The binder, a nanobody, covers a mostly helical face of the bacterial ribonuclease VapC, where acidic side chains lie alongside exposed hydrophobic ones.

Target sequence: MNDYVLDTSALLAYIENEEGAEEVETLLVNALEDTNTIYISTVTAIEILYISIKEQGNAVAEDRLKLIEDLPLFQEPLSKELIRIVGEIKASKAMSFADACIAGLAKFRNAVLVHKDPEFEQIEEEVKQFKLKYKKNR

Starting nanobody: QVQLVETGGGLVQPGGSLRLSCTASGFTLSSYTTTWYRQAPGKQRELVAVIFSIGGKTNYTDSVRGRFTISRDNTKNMVYLQMNSLKPEDTAVYYCNVYSEGSWGQGTQVTVSS

Predicted structure:
């Protein structure tokens, strides 16, 4: 039984019905069944808000915040416990502050990081990952 | 704030069918992920079915898959649970819920007995 962190890209894949949406939906159903916990950083909610405002306007962005509250997701604020973890990741990896926060949350919760962002390849040895863009035939 | 009302429960013989209804006052159900849960005496509440707000996709717990169908009628602002091939283990109080709210209504009793 694993717990999960959804990166911003994974949550957007669900919201916009992109490739990977079905995998995220399976995790959401499992969370409704209480078989695992899905976390998101509050940073993810912030990113969805500003991406949606810039690309589609305030009404869509507000609808998406309501959608996030509608889903079985536990929003984790940046806490004192995350300072060292996130800071060390940001100092040693070439990733955005937002991605460092999200990766740090996954490390803190010993959770599988679900994403479509190659930036997280830098931390594969520290954080278990589920890459959504994994549909290629062999 | 959000008020959901379940109806349609009753006493039915094994193998029978019931259709539960969930209605809401003051808001539009199609904007929400709606779930049916059930709770038998002395047991924990368990998920039965879900219809997601995005895409209207549906899913079910394994014990009811193929027997129960969740659906939504947006013109009537209703969510339904069609229950076929009912078994005694389906006996429970059934609740519809919108995940974002923490309060539960009274539910509707379904009793399956020979």

Numbering runs sequentially along each chain, with no antibody scheme. All structures and effects on binding here are computed predictions, not measurements.

At the start, the binder's F52 and I54 in CDR2 rest on the target's Y14, I15, E25 to L32 stretch and L67. T33 in CDR1 hydrogen-bonds to target D70, and Y99 in CDR3 lies against target L32, L71 and P72. Each design is compared with the reference, the best so far, beginning with this one.

Design 1 changes F to D at position 52 and Y to L at position 99. Put simply, the binder is predicted to stick far less tightly. No reliable pose emerges, but an aspartate would plausibly suit neither target E25 nor the hydrophobic L28, V29 and L32 that F52 covers.

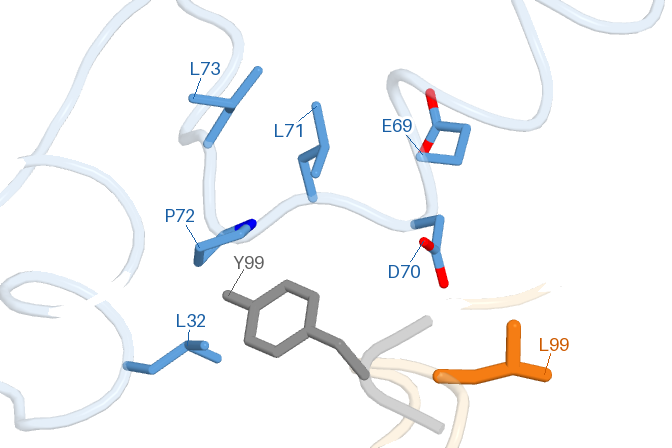
Y to L at position 99, overlaid on the earlier pose near target L32, L71 and P72, with the old side chain gray, the new orange and target residues blue. Here and below, any dashes link polar atoms that lie close in one sampled model; some don't hold up in repeat predictions, and the text doesn't count them.

Design 2 changes F to Y at position 52 and Y to P at position 99. Versus the reference, it is probably a much weaker binder. Its placement is uncertain. The added hydroxyl may fit poorly, or proline may distort CDR3.

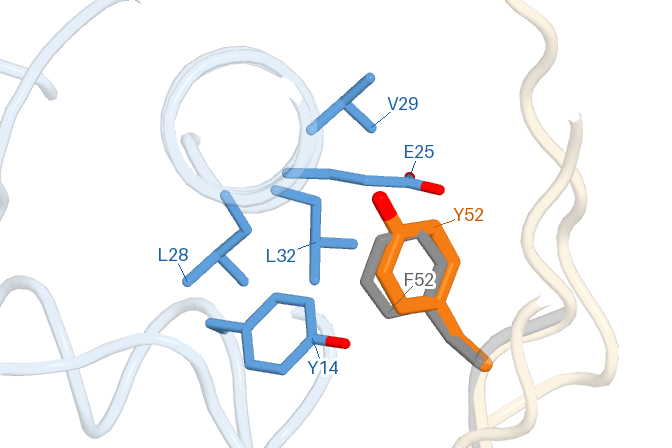
F to Y at position 52, overlaid on the earlier pose near target E25, L28, V29 and L32.

Design 3 changes K to R at position 57 and Y to R at position 99. Basically, the pair pushes predicted binding upward. Where K57 simply lay against target E25, R57 forms a salt bridge with it and hydrogen-bonds to the Y14 backbone. R99 keeps only the contact with target P72. Arginine's broad, charged tip plausibly suits this acidic face. This becomes the reference.

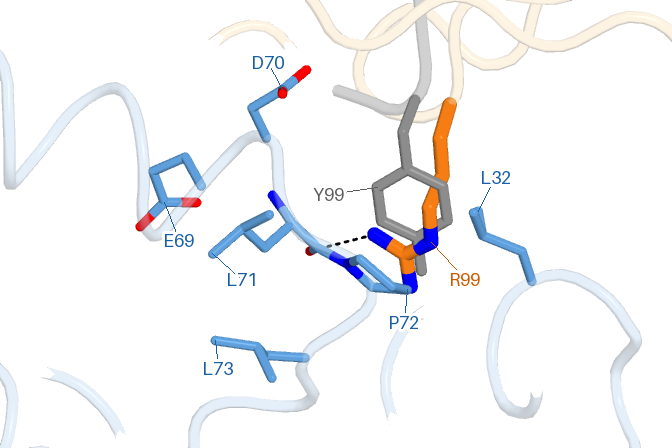
Y to R at position 99, near target L32, L71 and P72.

Design 4 changes Y to R at position 32 and S to R at position 100. Its computed affinity comes out ahead. Both old side chains only grazed the target. Now R32 in CDR1 pairs with target D70, while R100 in CDR3 pairs with E69 and hydrogen-bonds to its backbone. The new salt bridges likely explain the gain, and both mutations carry forward.

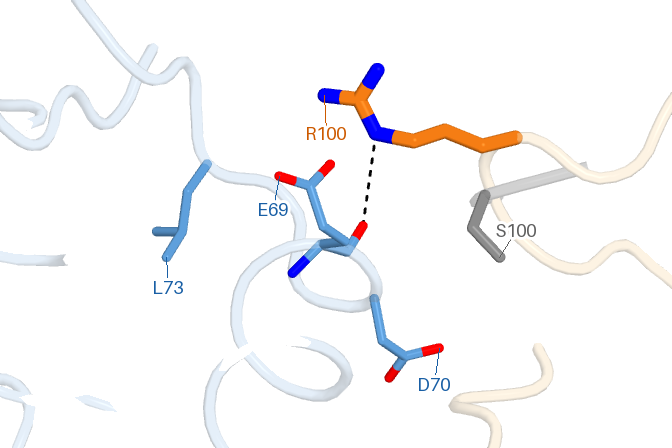
S to R at position 100, near target E69 and D70.

Design 5 changes T to F at position 33 and N to R at position 59. Put simply, the binder is expected to stick more tightly. F33 trades hydrogen bonds to target D70 for a hydrophobic seat among L28, L32, L71 and P72. R59 in CDR2 exchanges a hydrogen bond to target E25 for bonds to T26 and the E22 backbone, still touching V29. Elsewhere, binder S53 gains a backbone hydrogen bond to target Y14, while binder Y37 loses its bond to L32. This is the new reference.

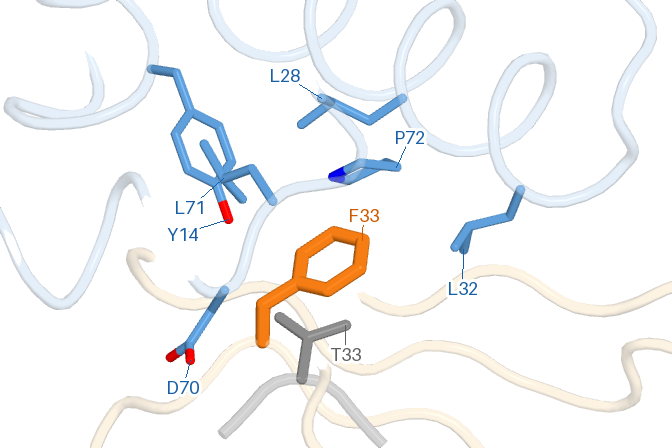
T to F at position 33, among target L28, L32, L71 and P72.

Design 6 changes S to I at position 53 and R to H at position 100. Versus the reference, it is probably far weaker. I53 in CDR2 loses serine's hydrogen bonds to target Y14 and only brushes it. H100 hydrogen-bonds to target E69 but lacks the salt bridge, as expected of a mostly neutral side chain.

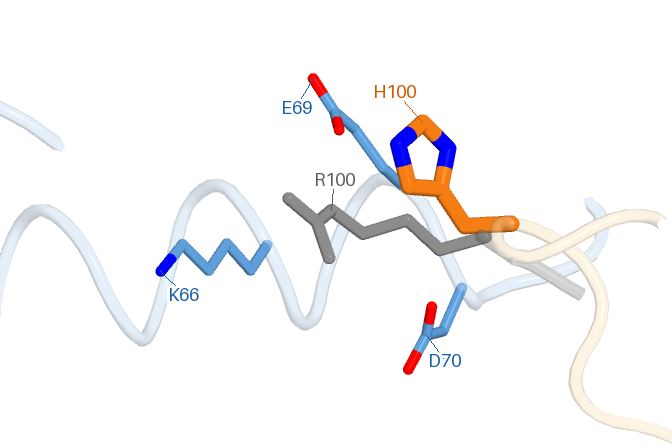
R to H at position 100, near target K66, E69 and D70.

Design 7 changes F to L at position 33 and R to F at position 99. Basically, predicted binding drops sharply. L33 keeps target L32 and gains a backbone hydrogen bond to D70, but loses L28, L71 and P72. F99 covers L32, L71 and P72, giving up arginine's bond to the L71 backbone. A ring at 99 apparently cannot make up for these losses.

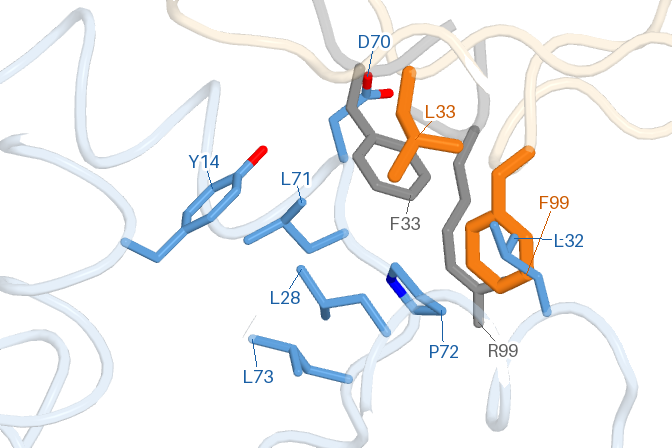
F to L at position 33 and R to F at position 99, near target L32, L71 and P72.

Design 8 changes F to L at position 52 and R to V at position 59. Its modelled affinity comes out far behind. The complex cannot be placed with confidence. Leucine offers target Y14 and V29 less surface, and valine cannot supply arginine's hydrogen bonds, so either may matter.

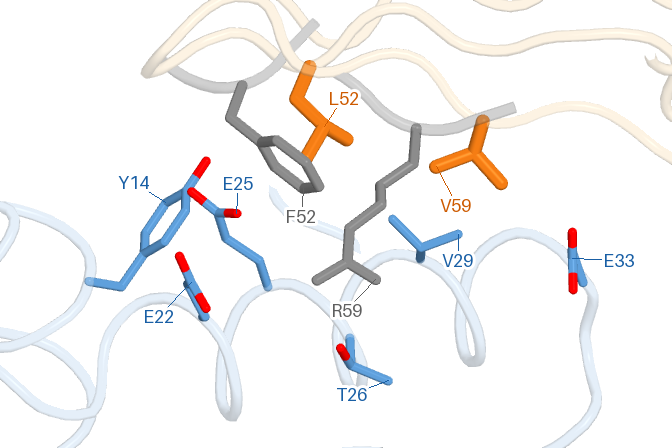
F to L at position 52 and R to V at position 59, near target Y14, E22, T26 and V29.

Design 9 changes G to Y at position 55 and R to D at position 100. Put simply, the predicted grip is much looser. G55 in CDR2 only skimmed target N17, whereas Y55 contacts E16 and N17 and hydrogen-bonds to the I15 backbone. However, D100 puts a negative charge beside target E69, and binder S53 loses contacts with Y14. These costs seem to outweigh the additions.

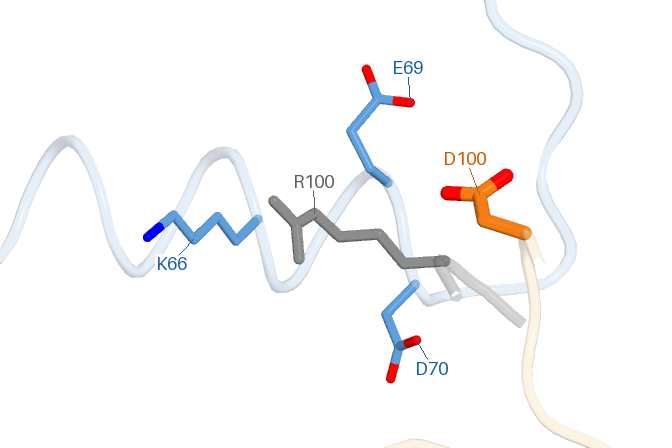
R to D at position 100, near target E69 and D70.

Design 10 changes F to L at both positions 33 and 52. Versus the reference, it is probably the weaker binder. L33 hardly reaches the target's hydrophobic patch, and L52 keeps E25 but loses Y14 and V29. Hydrophobicity alone seems insufficient without the breadth of the rings.

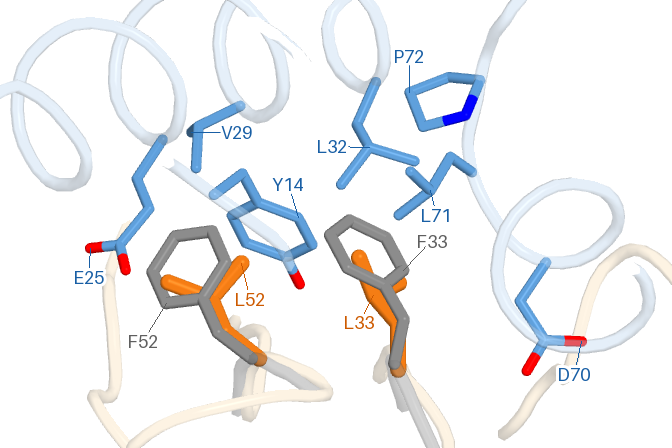
F to L at positions 33 and 52, near target Y14, V29, L32 and L71.

Design 11 changes R to L at both positions 59 and 100. Basically, this pushes expected binding steeply downward. No trustworthy pose results. Leucine side chains can make neither the hydrogen bonds around target T26 nor the salt bridge to E69, a plausible cause.

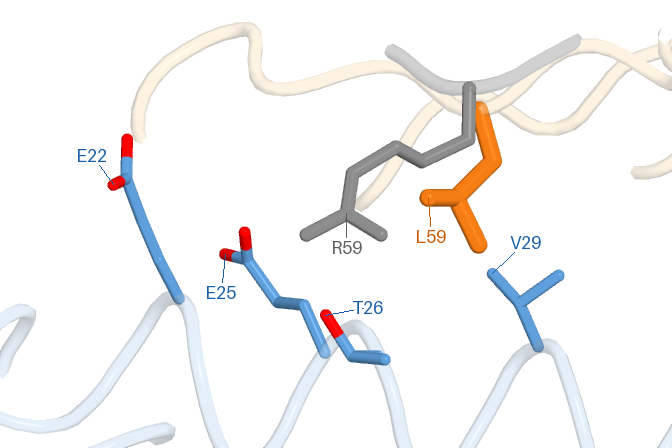
R to L at position 59, overlaid on the earlier pose near target E22, T26 and V29.

Design 12 changes R to E at both positions 32 and 59. Its predicted affinity falls far behind. E32 faces target D70 with a like charge where a salt bridge stood. E59 keeps target V29 but loses the bonds to T26 and E22. Repulsion from the acidic surface likely contributes.

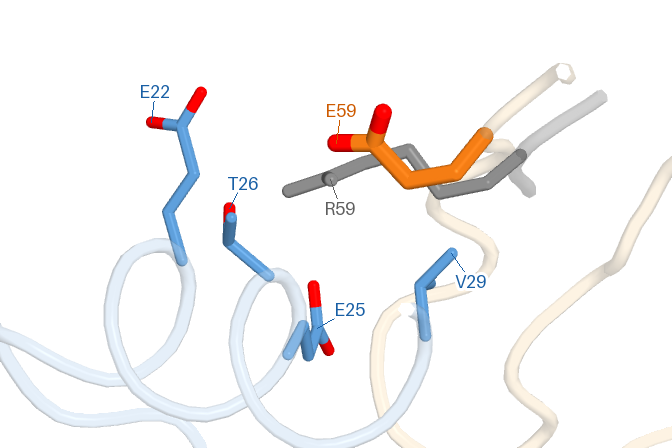
R to E at position 59, near target E22, E25, T26 and V29.

Design 13 changes R to L at position 57 and R to W at position 99. Put simply, the binder is predicted to hold far less tightly. Its position is unresolved. In the reference, R57 bridges target E22 and E25 and hydrogen-bonds to N17, which leucine cannot do. Tryptophan also removes a positive charge near target D70.

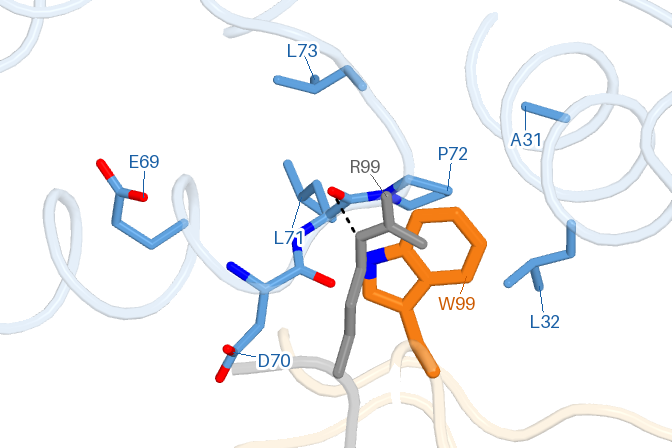
R to W at position 99, near target D70, L71 and P72.

Design 14 changes V to T at position 50 and R to L at position 59. Versus the reference, it is probably much weaker. Again the pose is unreliable. V50 in CDR2 only grazes target V29 and L32, so losing R59's hydrogen bonds is the likelier cause, though that is not isolated.

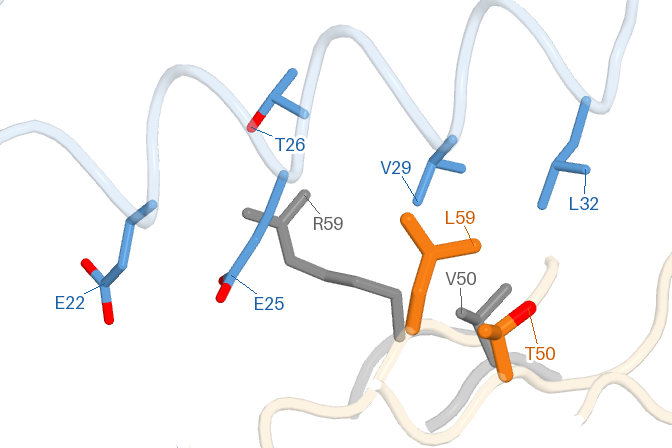
V to T at position 50 and R to L at position 59, overlaid on the earlier pose near target T26, V29 and L32.

Design 15 changes I to T at position 54 and R to Y at position 57. Basically, computed binding plunges. There is no dependable pose to inspect. Threonine brings polarity toward target I15 and L67, and tyrosine cannot form salt bridges with E22 and E25.

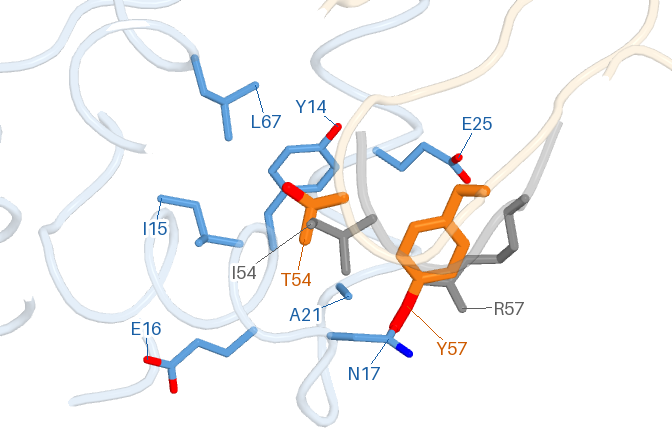
I to T at position 54 and R to Y at position 57, near target I15, N17, E25 and L67.

Design 16 changes F to W at position 52 and I to V at position 54. Its expected affinity comes out far behind. The binder finds no convincing placement, so contacts cannot explain the result. Tryptophan may be too bulky between target Y14 and V29.

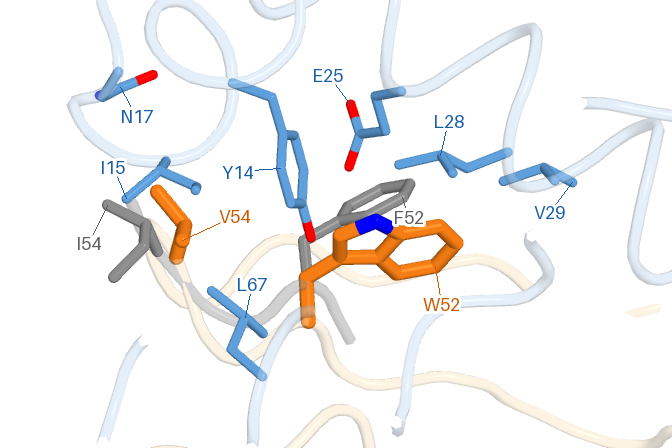
F to W at position 52 and I to V at position 54, near target Y14, V29 and L67.

Design 17 changes I to L at position 54 and R to K at position 57. Put simply, the binder is modelled to stick less tightly. L54 keeps target I15 and L67, swapping N17 for Y14. K57 holds target N17 and E25 but loses E22, and binder S53 loses contacts with Y14. Lysine's smaller tip may be less able to span both glutamates.

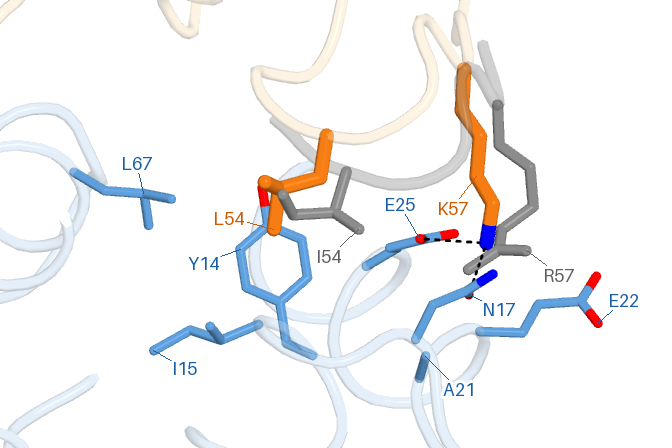
I to L at position 54 and R to K at position 57, near target Y14, N17, E22 and E25.

Design 18 changes I to V at position 54 and G to L at position 55. Versus the reference, it is probably about as good a binder. V54 loses target I15 and N17 and only brushes L67, while L55 settles against N17. The changes may offset each other, or both may matter little. The reference stays.

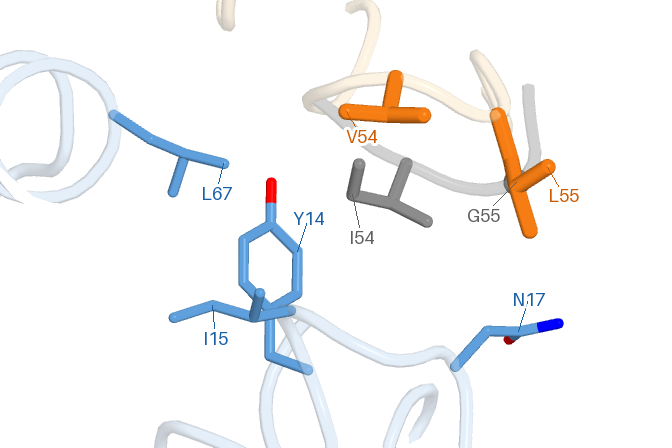
I to V at position 54 and G to L at position 55, near target I15, N17 and L67.

The best overall is design 5, with a confidently modelled interface and far stronger predicted binding than the start. It carries R32, F33, R57, R59, R99 and R100.

Final nanobody: QVQLVETGGGLVQPGGSLRLSCTASGFTLSSRFTTWYRQAPGKQRELVAVIFSIGGRTRYTDSVRGRFTISRDNTKNMVYLQMNSLKPEDTAVYYCNVRREGSWGQGTQVTVSS

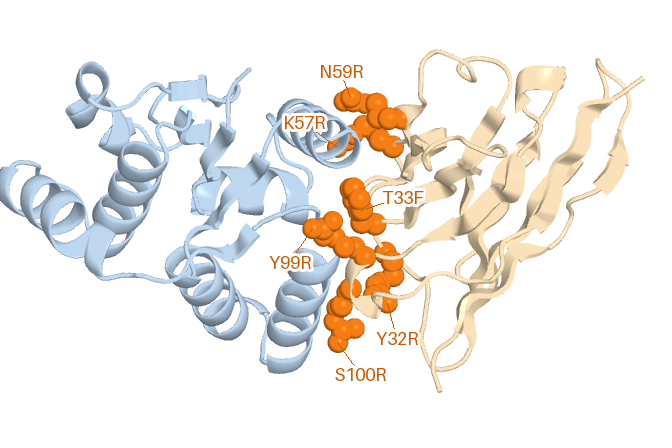
The final complex, with the target pale blue, the binder pale orange and side chains that differ from the start as orange spheres.

The predictions favor a binder with an aromatic center and a positively charged rim, although paired mutations leave each residue's share uncertain. Phenylalanine at binder position 33 covers target L28, L32, L71 and P72, and another at 52 covers Y14, E25 and V29. Arginines at 32, 57 and 100 pair with target D70, E22/E25 and E69, respectively, while those at 59 and 99 hydrogen-bond to T26 and the target backbone. A small polar serine at 53 suits target Y14, and an aliphatic residue at 54 sits by L67, with some apparent latitude there and at 55. The predictions argue against acidic side chains facing this surface, against replacing the arginines with neutral residues, and against exchanging either phenylalanine for the smaller or larger side chains tried.